# A nanobody against a ribosomal subunit interface protein

A lone tryptophan marked the binding site, on a set of strands that also carried a glutamate, several lysines and a few aliphatic side chains. The target was the ribosomal subunit interface protein from Bacteriovoracales, and the binder was a nanobody (VHH).

Target sequence: MKCTITFRNLDHTEALDNKIKTKSEKLTKFLGPEATIKWVCWVEKKKQYAEAIVAHKSNSFIAKAESEDLYKTMDIVLDKISGQIEHAR

Starting nanobody: EVQLVESGGGLVQPGGSLRLSCAASGGLSSIYAIGWFRQAPGKEREFVAAISIKTGISAYADSVKGRFTISADNSKNTAYLQMNSLKPEDTAVYYCAKQDGDGGRDWGQGTLVTVSS

The predicted pose of the binder on its target:
Amino acid sequence: MKCTITFRNLDHTEALDNKIKTKSEKLTKFLGPEATIKWVCWVEKKKQYAEAIVAHKSNSFIAKAESEDLYKTMDIVLDKISGQIEHAR
Amino acid sequence: EVQLVESGGGLVQPGGSLRLSCAASGGLSSIYAIGWFRQAPGKEREFVAAISIKTGISAYADSVKGRFTISADNSKNTAYLQMNSLKPEDTAVYYCAKQDGDGGRDWGQGTLVTVSS
Repeated sequence: MKCTITFRNLDHTEALDNKIKTKSEKLTKFLGPEATIKWVCWVEKKKQYAEAIVAHKSNSFIAKAESEDLYKTMDIVLDKISGQIEHAR
Repeated sequence: EVQLVESGGGLVQPGGSLRLSCAASGGLSSIYAIGWFRQAPGKEREFVAAISIKTGISAYADSVKGRFTISADNSKNTAYLQMNSLKPEDTAVYYCAKQDGDGGRDWGQGTLVTVSS
């Protein structure tokens, strides 16, 4: 799965980048390796936000979330996208 | 309720450019994302591009990257697909679609793009 990440007002570290890519791989079981995911992450008023667009041949899926923890926020986004994928089947 | 109307399709020569519009009658601010899809005769509908209305994050199919640009203008309640360097393979009916926050999707009626000498 091709994964790109943009941080708008967060430090971009290799460790954070690798963690995000690892979390994104949960979608591979639904879409296979040819799908792409593009993340945007930012902080606003003490909340950690993330939004992702997933693209695969005939479909696209998008979700956003926020919480106090970026990794939790990303898990919420991935759960929403997984639900959208299952409804589109 | 937001309704989508596509326009801007037509006949264009290879290498030419065309700009598609997707007007949202209820306004763009209530829409989560706008996407463009296309369907050639006898083919399945395929994803072309999408944009998040809030963040401006955009994604493209590999076949159109570098040639097509998706954008949105909230003041005109319209999303656009700028298509450059058009090829005969781009010939299709182009549909815009909106996505709700729960993954629901509503489609426009489509606009025909023909790329031919």

All structures and binding effects described here were computed, not measured. Residues are numbered sequentially along each chain, without an antibody scheme. A script chose the changes and applied them to the best design so far, called the incumbent.

## 1. S52N+S58T

In the binder's CDR2, Ser52 hydrogen-bonded to target Glu51, and the backbone of Ser58 to target Lys38. Predicted affinity decreased, and the starting design remained the incumbent. The variant could not be placed reliably, so no contacts explained the cost of these modest changes.

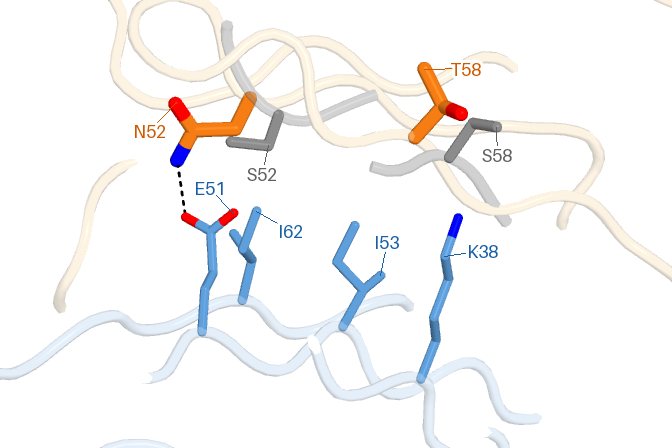
S52N+S58T with target Lys38, Glu51, Ile53 and Ile62, showing old side chains in gray, new ones in orange and target residues in blue. The close-ups each come from a single predicted structure, whose polar contacts are dashed; the text follows the consensus of the predictions, so the two can differ.

## 2. S52W

Binder Ser52, the partner of target Glu51, became tryptophan. The calculation strongly disfavored this change, and it was dropped. No dependable pose emerged, but an indole ring was probably too large for the space the hydroxyl had occupied.

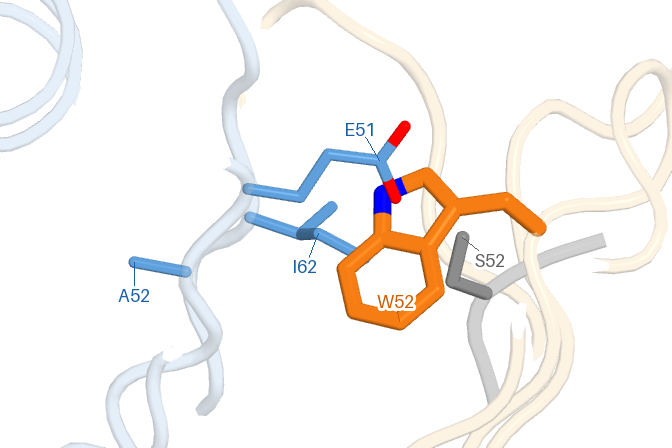
S52W beside target Glu51, Ala52 and Ile62.

## 3. S52Y+Q99F

Tyrosine replaced binder Ser52 opposite target Glu51. Phenylalanine replaced CDR3 Gln99, which had rested against target Ile62 and hydrogen-bonded to its backbone and to target Gln84. Predicted affinity fell sharply, and neither change was kept. The binding geometry was uncertain, though either ring could have crowded a polar contact.

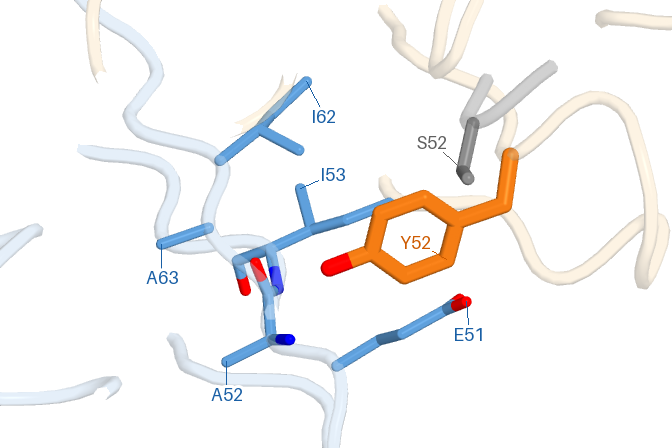
S52Y among target Glu51, Ile53, Ile62 and Ala63.

## 4. T55S+D102A

CDR2 Thr55 lay against target Trp42 and Glu51, hydrogen-bonding to Glu51 and, through its backbone, to target Arg8. CDR3 Asp102 only grazed target Gln84. Predicted affinity was essentially unchanged, so the incumbent stayed.

Ser55 kept both hydrogen bonds but lost the packing, while binder Gln99 and Gly101 gained bonds to target Ser60 and Gln84, respectively. The threonine methyl either mattered little or was compensated for.

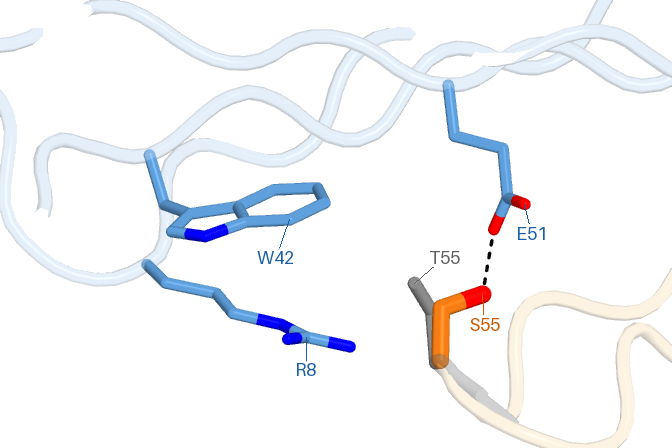
T55S with target Arg8, Trp42 and Glu51.

## 5. A59R+D102I

CDR2 Ala59 sat against target Ile53, and binder Asp102 skimmed target Gln84. The pair was heavily disfavored by the calculation and discarded. Without a trustworthy pose the cause stayed open, although a long cation may have fitted poorly between the target's hydrophobic Ile53 and positive Lys38.

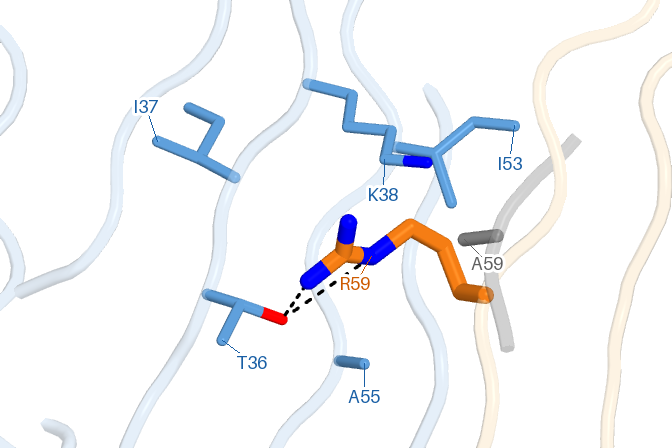
A59R near target Thr36, Lys38, Ile53 and Ala55.

## 6. T55W+Q99N

Binder Thr55 contacted target Arg8, Trp42 and Glu51, while binder Gln99 linked target Ile62 and Gln84. Computed affinity held about level, and the incumbent was retained.

Trp55 spread over target Arg8, Val40 and Trp42, and Asn99 still touched Ile62, but both positions lost their hydrogen bonds. Binder Tyr32 exchanged its bond to target Lys64 for one to Glu51. Broader packing may have offset the polar losses.

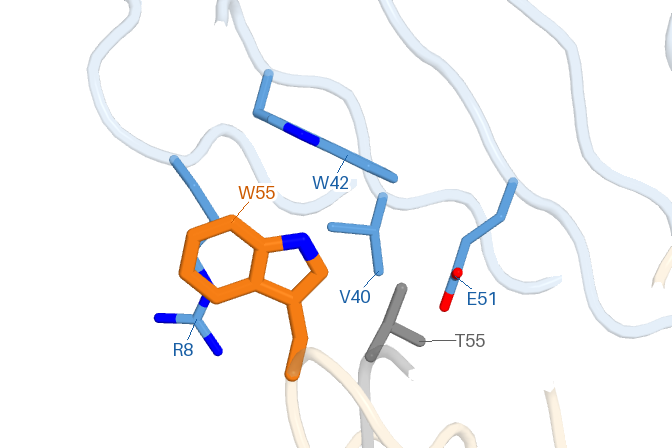
T55W with target Arg8, Val40, Trp42 and Glu51.

## 7. I57W+R105W

CDR2 Ile57 lay across target Lys38, Trp39, Val40 and Ile53, and CDR3 Arg105 hydrogen-bonded to the backbone of target Ser60. With tryptophan at both positions, predicted affinity decreased greatly, and the variant was set aside. Its placement was unresolved. Excess bulk at 57 and loss of a flexible, charged donor at 105 were both plausible causes.

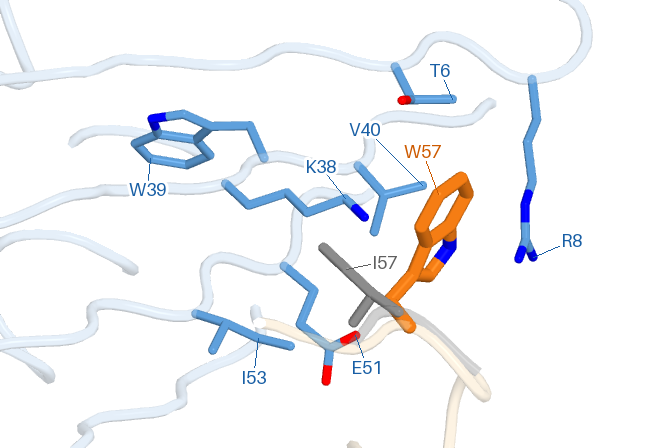
I57W among target Arg8, Lys38, Trp39, Val40, Glu51 and Ile53.

## 8. I57G

This change removed the binder side chain that covered target Lys38, Trp39, Val40 and Ile53. The calculation was roughly indifferent, and Ile57 stayed. Gly57 made only marginal contact with Ile53, while the backbone of binder Gly101 gained a hydrogen bond to target Gln84. The isoleucine apparently contributed less than its contacts suggested, or the new bond made up the difference.

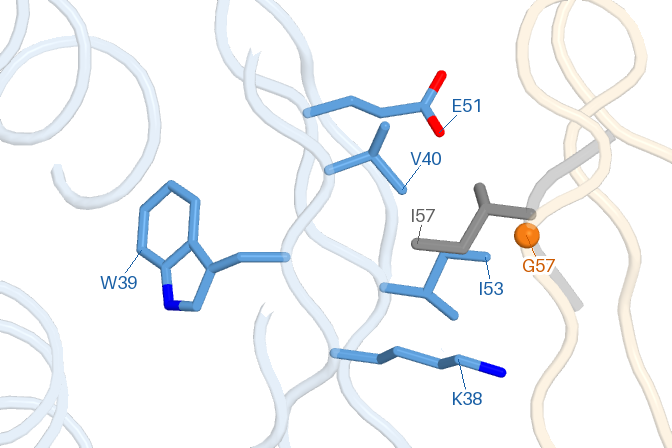
I57G opposite target Lys38, Trp39, Val40, Glu51 and Ile53.

## 9. S52N+G101I

Binder Ser52 bonded to target Glu51, and CDR3 Gly101 scarcely reached target Gln84. Predicted affinity increased, making this variant the incumbent.

Asn52 kept the hydrogen bond and added packing against Glu51, and the Ile101 backbone bonded to Gln84. Binder Thr55 shifted its packing from target Trp42 to Lys64. Because S52N had also been part of the disfavored pair in trial 1, its effect seemed to depend on context, and neither change could take sole credit.

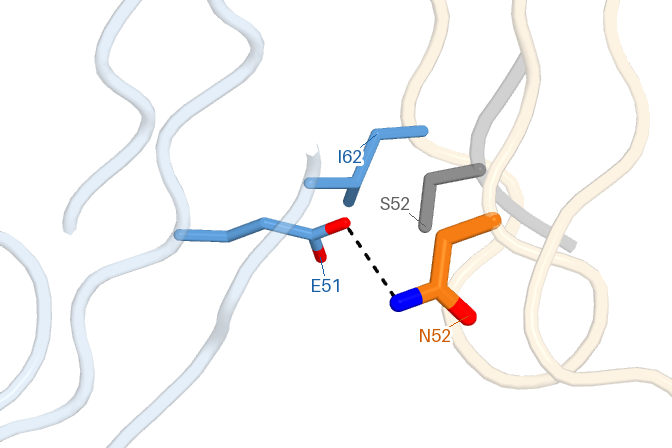
S52N beside target Glu51 and Ile62.

## 10. Y32G+G103I

CDR1 Tyr32 leaned on target Ile62 and Ala63 and hydrogen-bonded to the backbone of target Lys64. CDR3 Gly103 lightly brushed target Gln84. Predicted affinity dropped far below that of the new incumbent, which was kept. No reliable complex was obtained. Losing the aromatic ring could have been responsible, as could restricting a flexible loop position with a branched side chain.

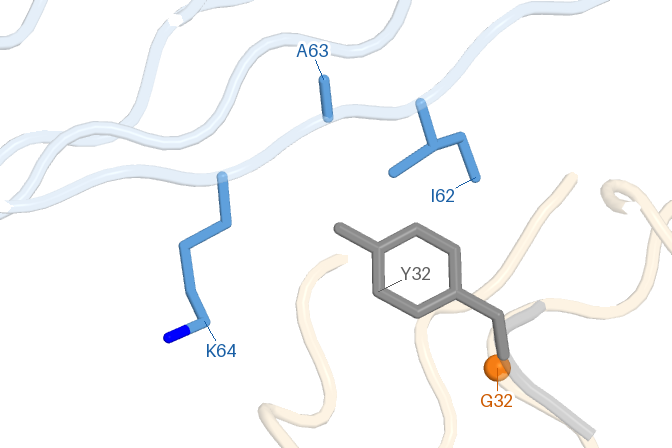
Y32G, laid onto the earlier design's pose, with target Ile62, Ala63 and Lys64.

## 11. A33R

The methyl group of CDR1 Ala33 rested on target Ile62. Arginine there was strongly disfavored by the calculation and was not carried forward. The model gave no convincing pose, but a close hydrophobic contact probably offered neither room for a long side chain nor a partner for its charge.

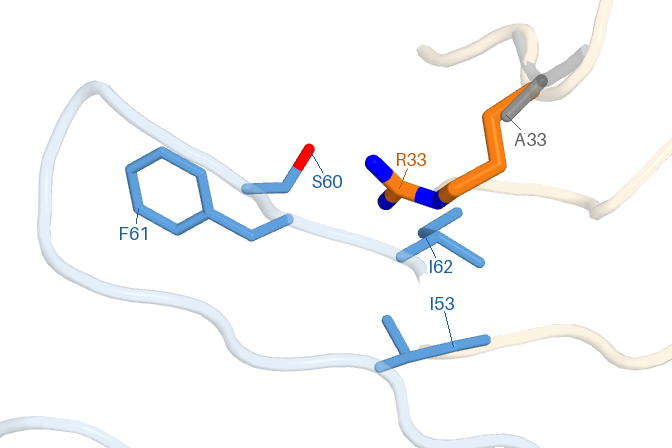
A33R, overlaid on the earlier design's pose, with target Ile53, Ser60, Phe61 and Ile62.

## 12. I101E

Binder Ile101 engaged target Gln84 through a backbone hydrogen bond. Glutamate increased predicted affinity and entered the incumbent. Glu101 preserved that bond and added a salt bridge to target Lys80, while binder Tyr32 lost its packing against target Ala63. The charge pair was the likely benefit, since it gave this side chain a partner that isoleucine had lacked.

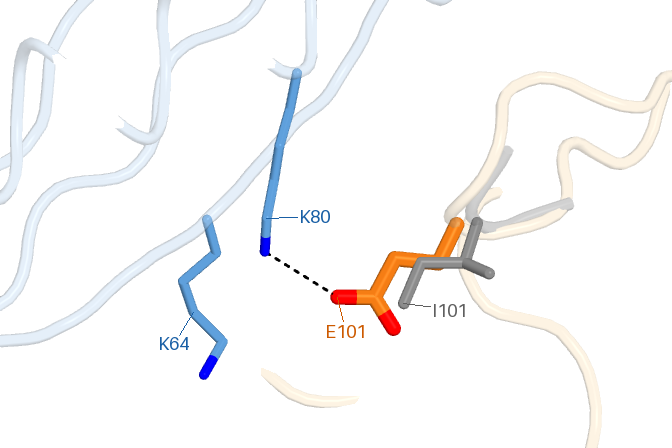
I101E with target Lys64 and Lys80.

## 13. S58T+R105K

The backbone of binder Ser58 bonded to target Lys38, and binder Arg105 to the backbone of target Ser60. No appreciable shift in predicted affinity followed, so the pair was not adopted. Both bonds survived, and Lys105 added one to target Asn59. These conservative changes seemed to preserve the local chemistry, with no evident net gain from the extra bond.

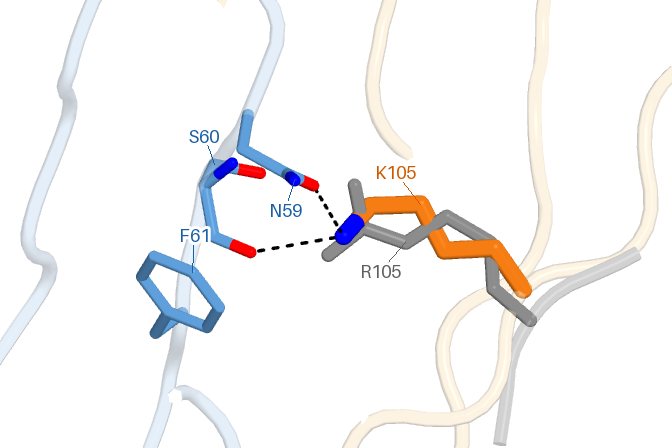
R105K near target Asn59, Ser60 and Phe61.

## 14. D102R+R105K

Binder Asp102 lay at the fringe of target Gln84 and His87, while binder Arg105 again held the backbone of target Ser60. The calculation favored this pair, and both changes joined the incumbent.

Lys105 bonded to target Asn59 and Ser60, but Arg102 remained peripheral. Binder Glu101 lost its salt bridge, and binder Tyr32 its bond to target Lys64. Comparison with trial 13 pointed tentatively to the charge reversal at 102, but that change was never tested alone, and the contacts did not explain the gain.

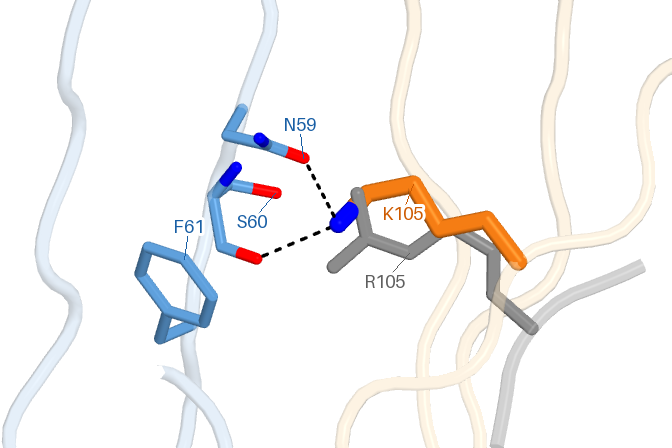
R105K with target Asn59, Ser60 and Phe61.

## 15. G103N

Binder Gly103 made only glancing contact with target Gln84 and His87. Asparagine decreased predicted affinity, so glycine stayed. Asn103 packed against target Phe61 and Gln84, and binder Tyr32 moved its hydrogen bond from the backbone of target Ile62 to that of Lys64. The added contact may have come at the expense of a loop shape that glycine adopted more easily.

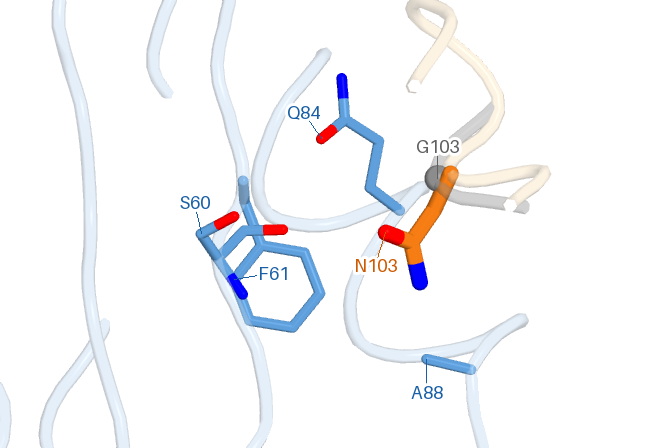
G103N among target Ser60, Phe61, Gln84 and Ala88.

## 16. D100E+G103R

In CDR3, Asp100 just reached target Gln84, and Gly103 skirted target Gln84 and His87. Computed affinity decreased steeply, leaving the incumbent in place.

Glu100 and Arg103 hardly engaged the target. Binder Glu101 regained its salt bridge, Tyr32 switched partners as in trial 15, and Thr55 lost its packing against target Glu51. A need for glycine at 103 would fit all the replacements tried there, although D100E could have contributed.

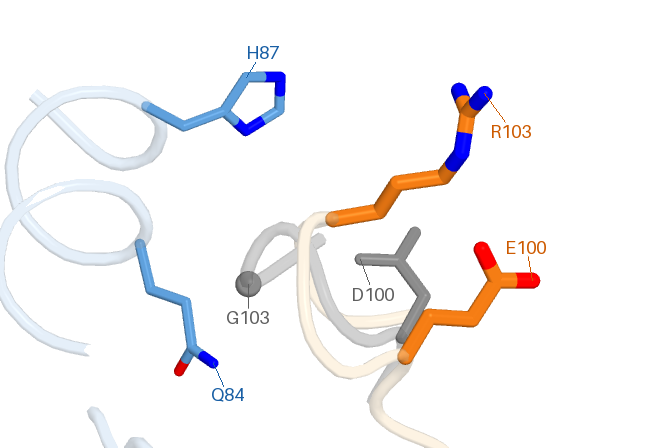
D100E+G103R with target Gln84 and His87.

## The final design

The best design came from trial 14 and carried S52N+G101E+D102R+R105K relative to the start. Its predicted affinity was far higher than that of the starting nanobody, and its interface was modelled with confidence.

Final nanobody: EVQLVESGGGLVQPGGSLRLSCAASGGLSSIYAIGWFRQAPGKEREFVAAINIKTGISAYADSVKGRFTISADNSKNTAYLQMNSLKPEDTAVYYCAKQDERGGKDWGQGTLVTVSS

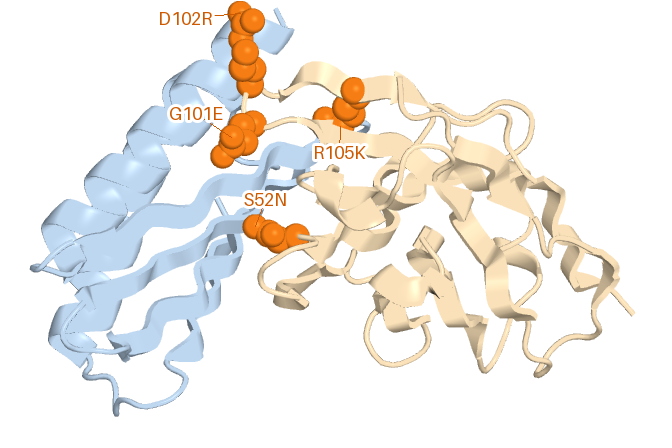
The whole final complex, with the target in pale blue, the binder in pale orange and side chains that differ from the start as orange spheres.

## What this target wants from a binder

The predictions favored compact polar side chains around target Glu51, where binder Asn52 and Thr55 both packed and hydrogen-bonded. At target Ile62, the favored designs retained an aromatic Tyr32 and a small Ala33. Binder Ala59 covered target Lys38 and Ile53, and Ile57 ended up against target Arg8, Val40, Trp42 and Glu51. Positions 55 and 57 seemed less demanding, since variants with serine or tryptophan at 55, or glycine at 57, came out about even.

The framework also carried contacts, although it was never varied. Binder Phe37 and Phe47 lay against the target's turn from Ala55 to Ser60, and binder Asp62 formed a salt bridge with target Lys2.

In CDR3, the calculation favored a polar loop, with Gln99 bonding to target Ser60, Lys105 to target Asn59 and Ser60, and the Glu101 backbone to target Gln84. Glutamate was preferred to isoleucine at 101, though its salt bridge was absent from the final model. Arg102 and Lys105 were favored as a pair.

The predictions argued most directly against tryptophan at binder position 52, arginine at 33 and replacing Gly103. Arginine at 59, glycine at 32, tyrosine at 52, phenylalanine at 99 and tryptophan at 57 or 105 appeared only in disfavored pairs, so their individual costs remained uncertain.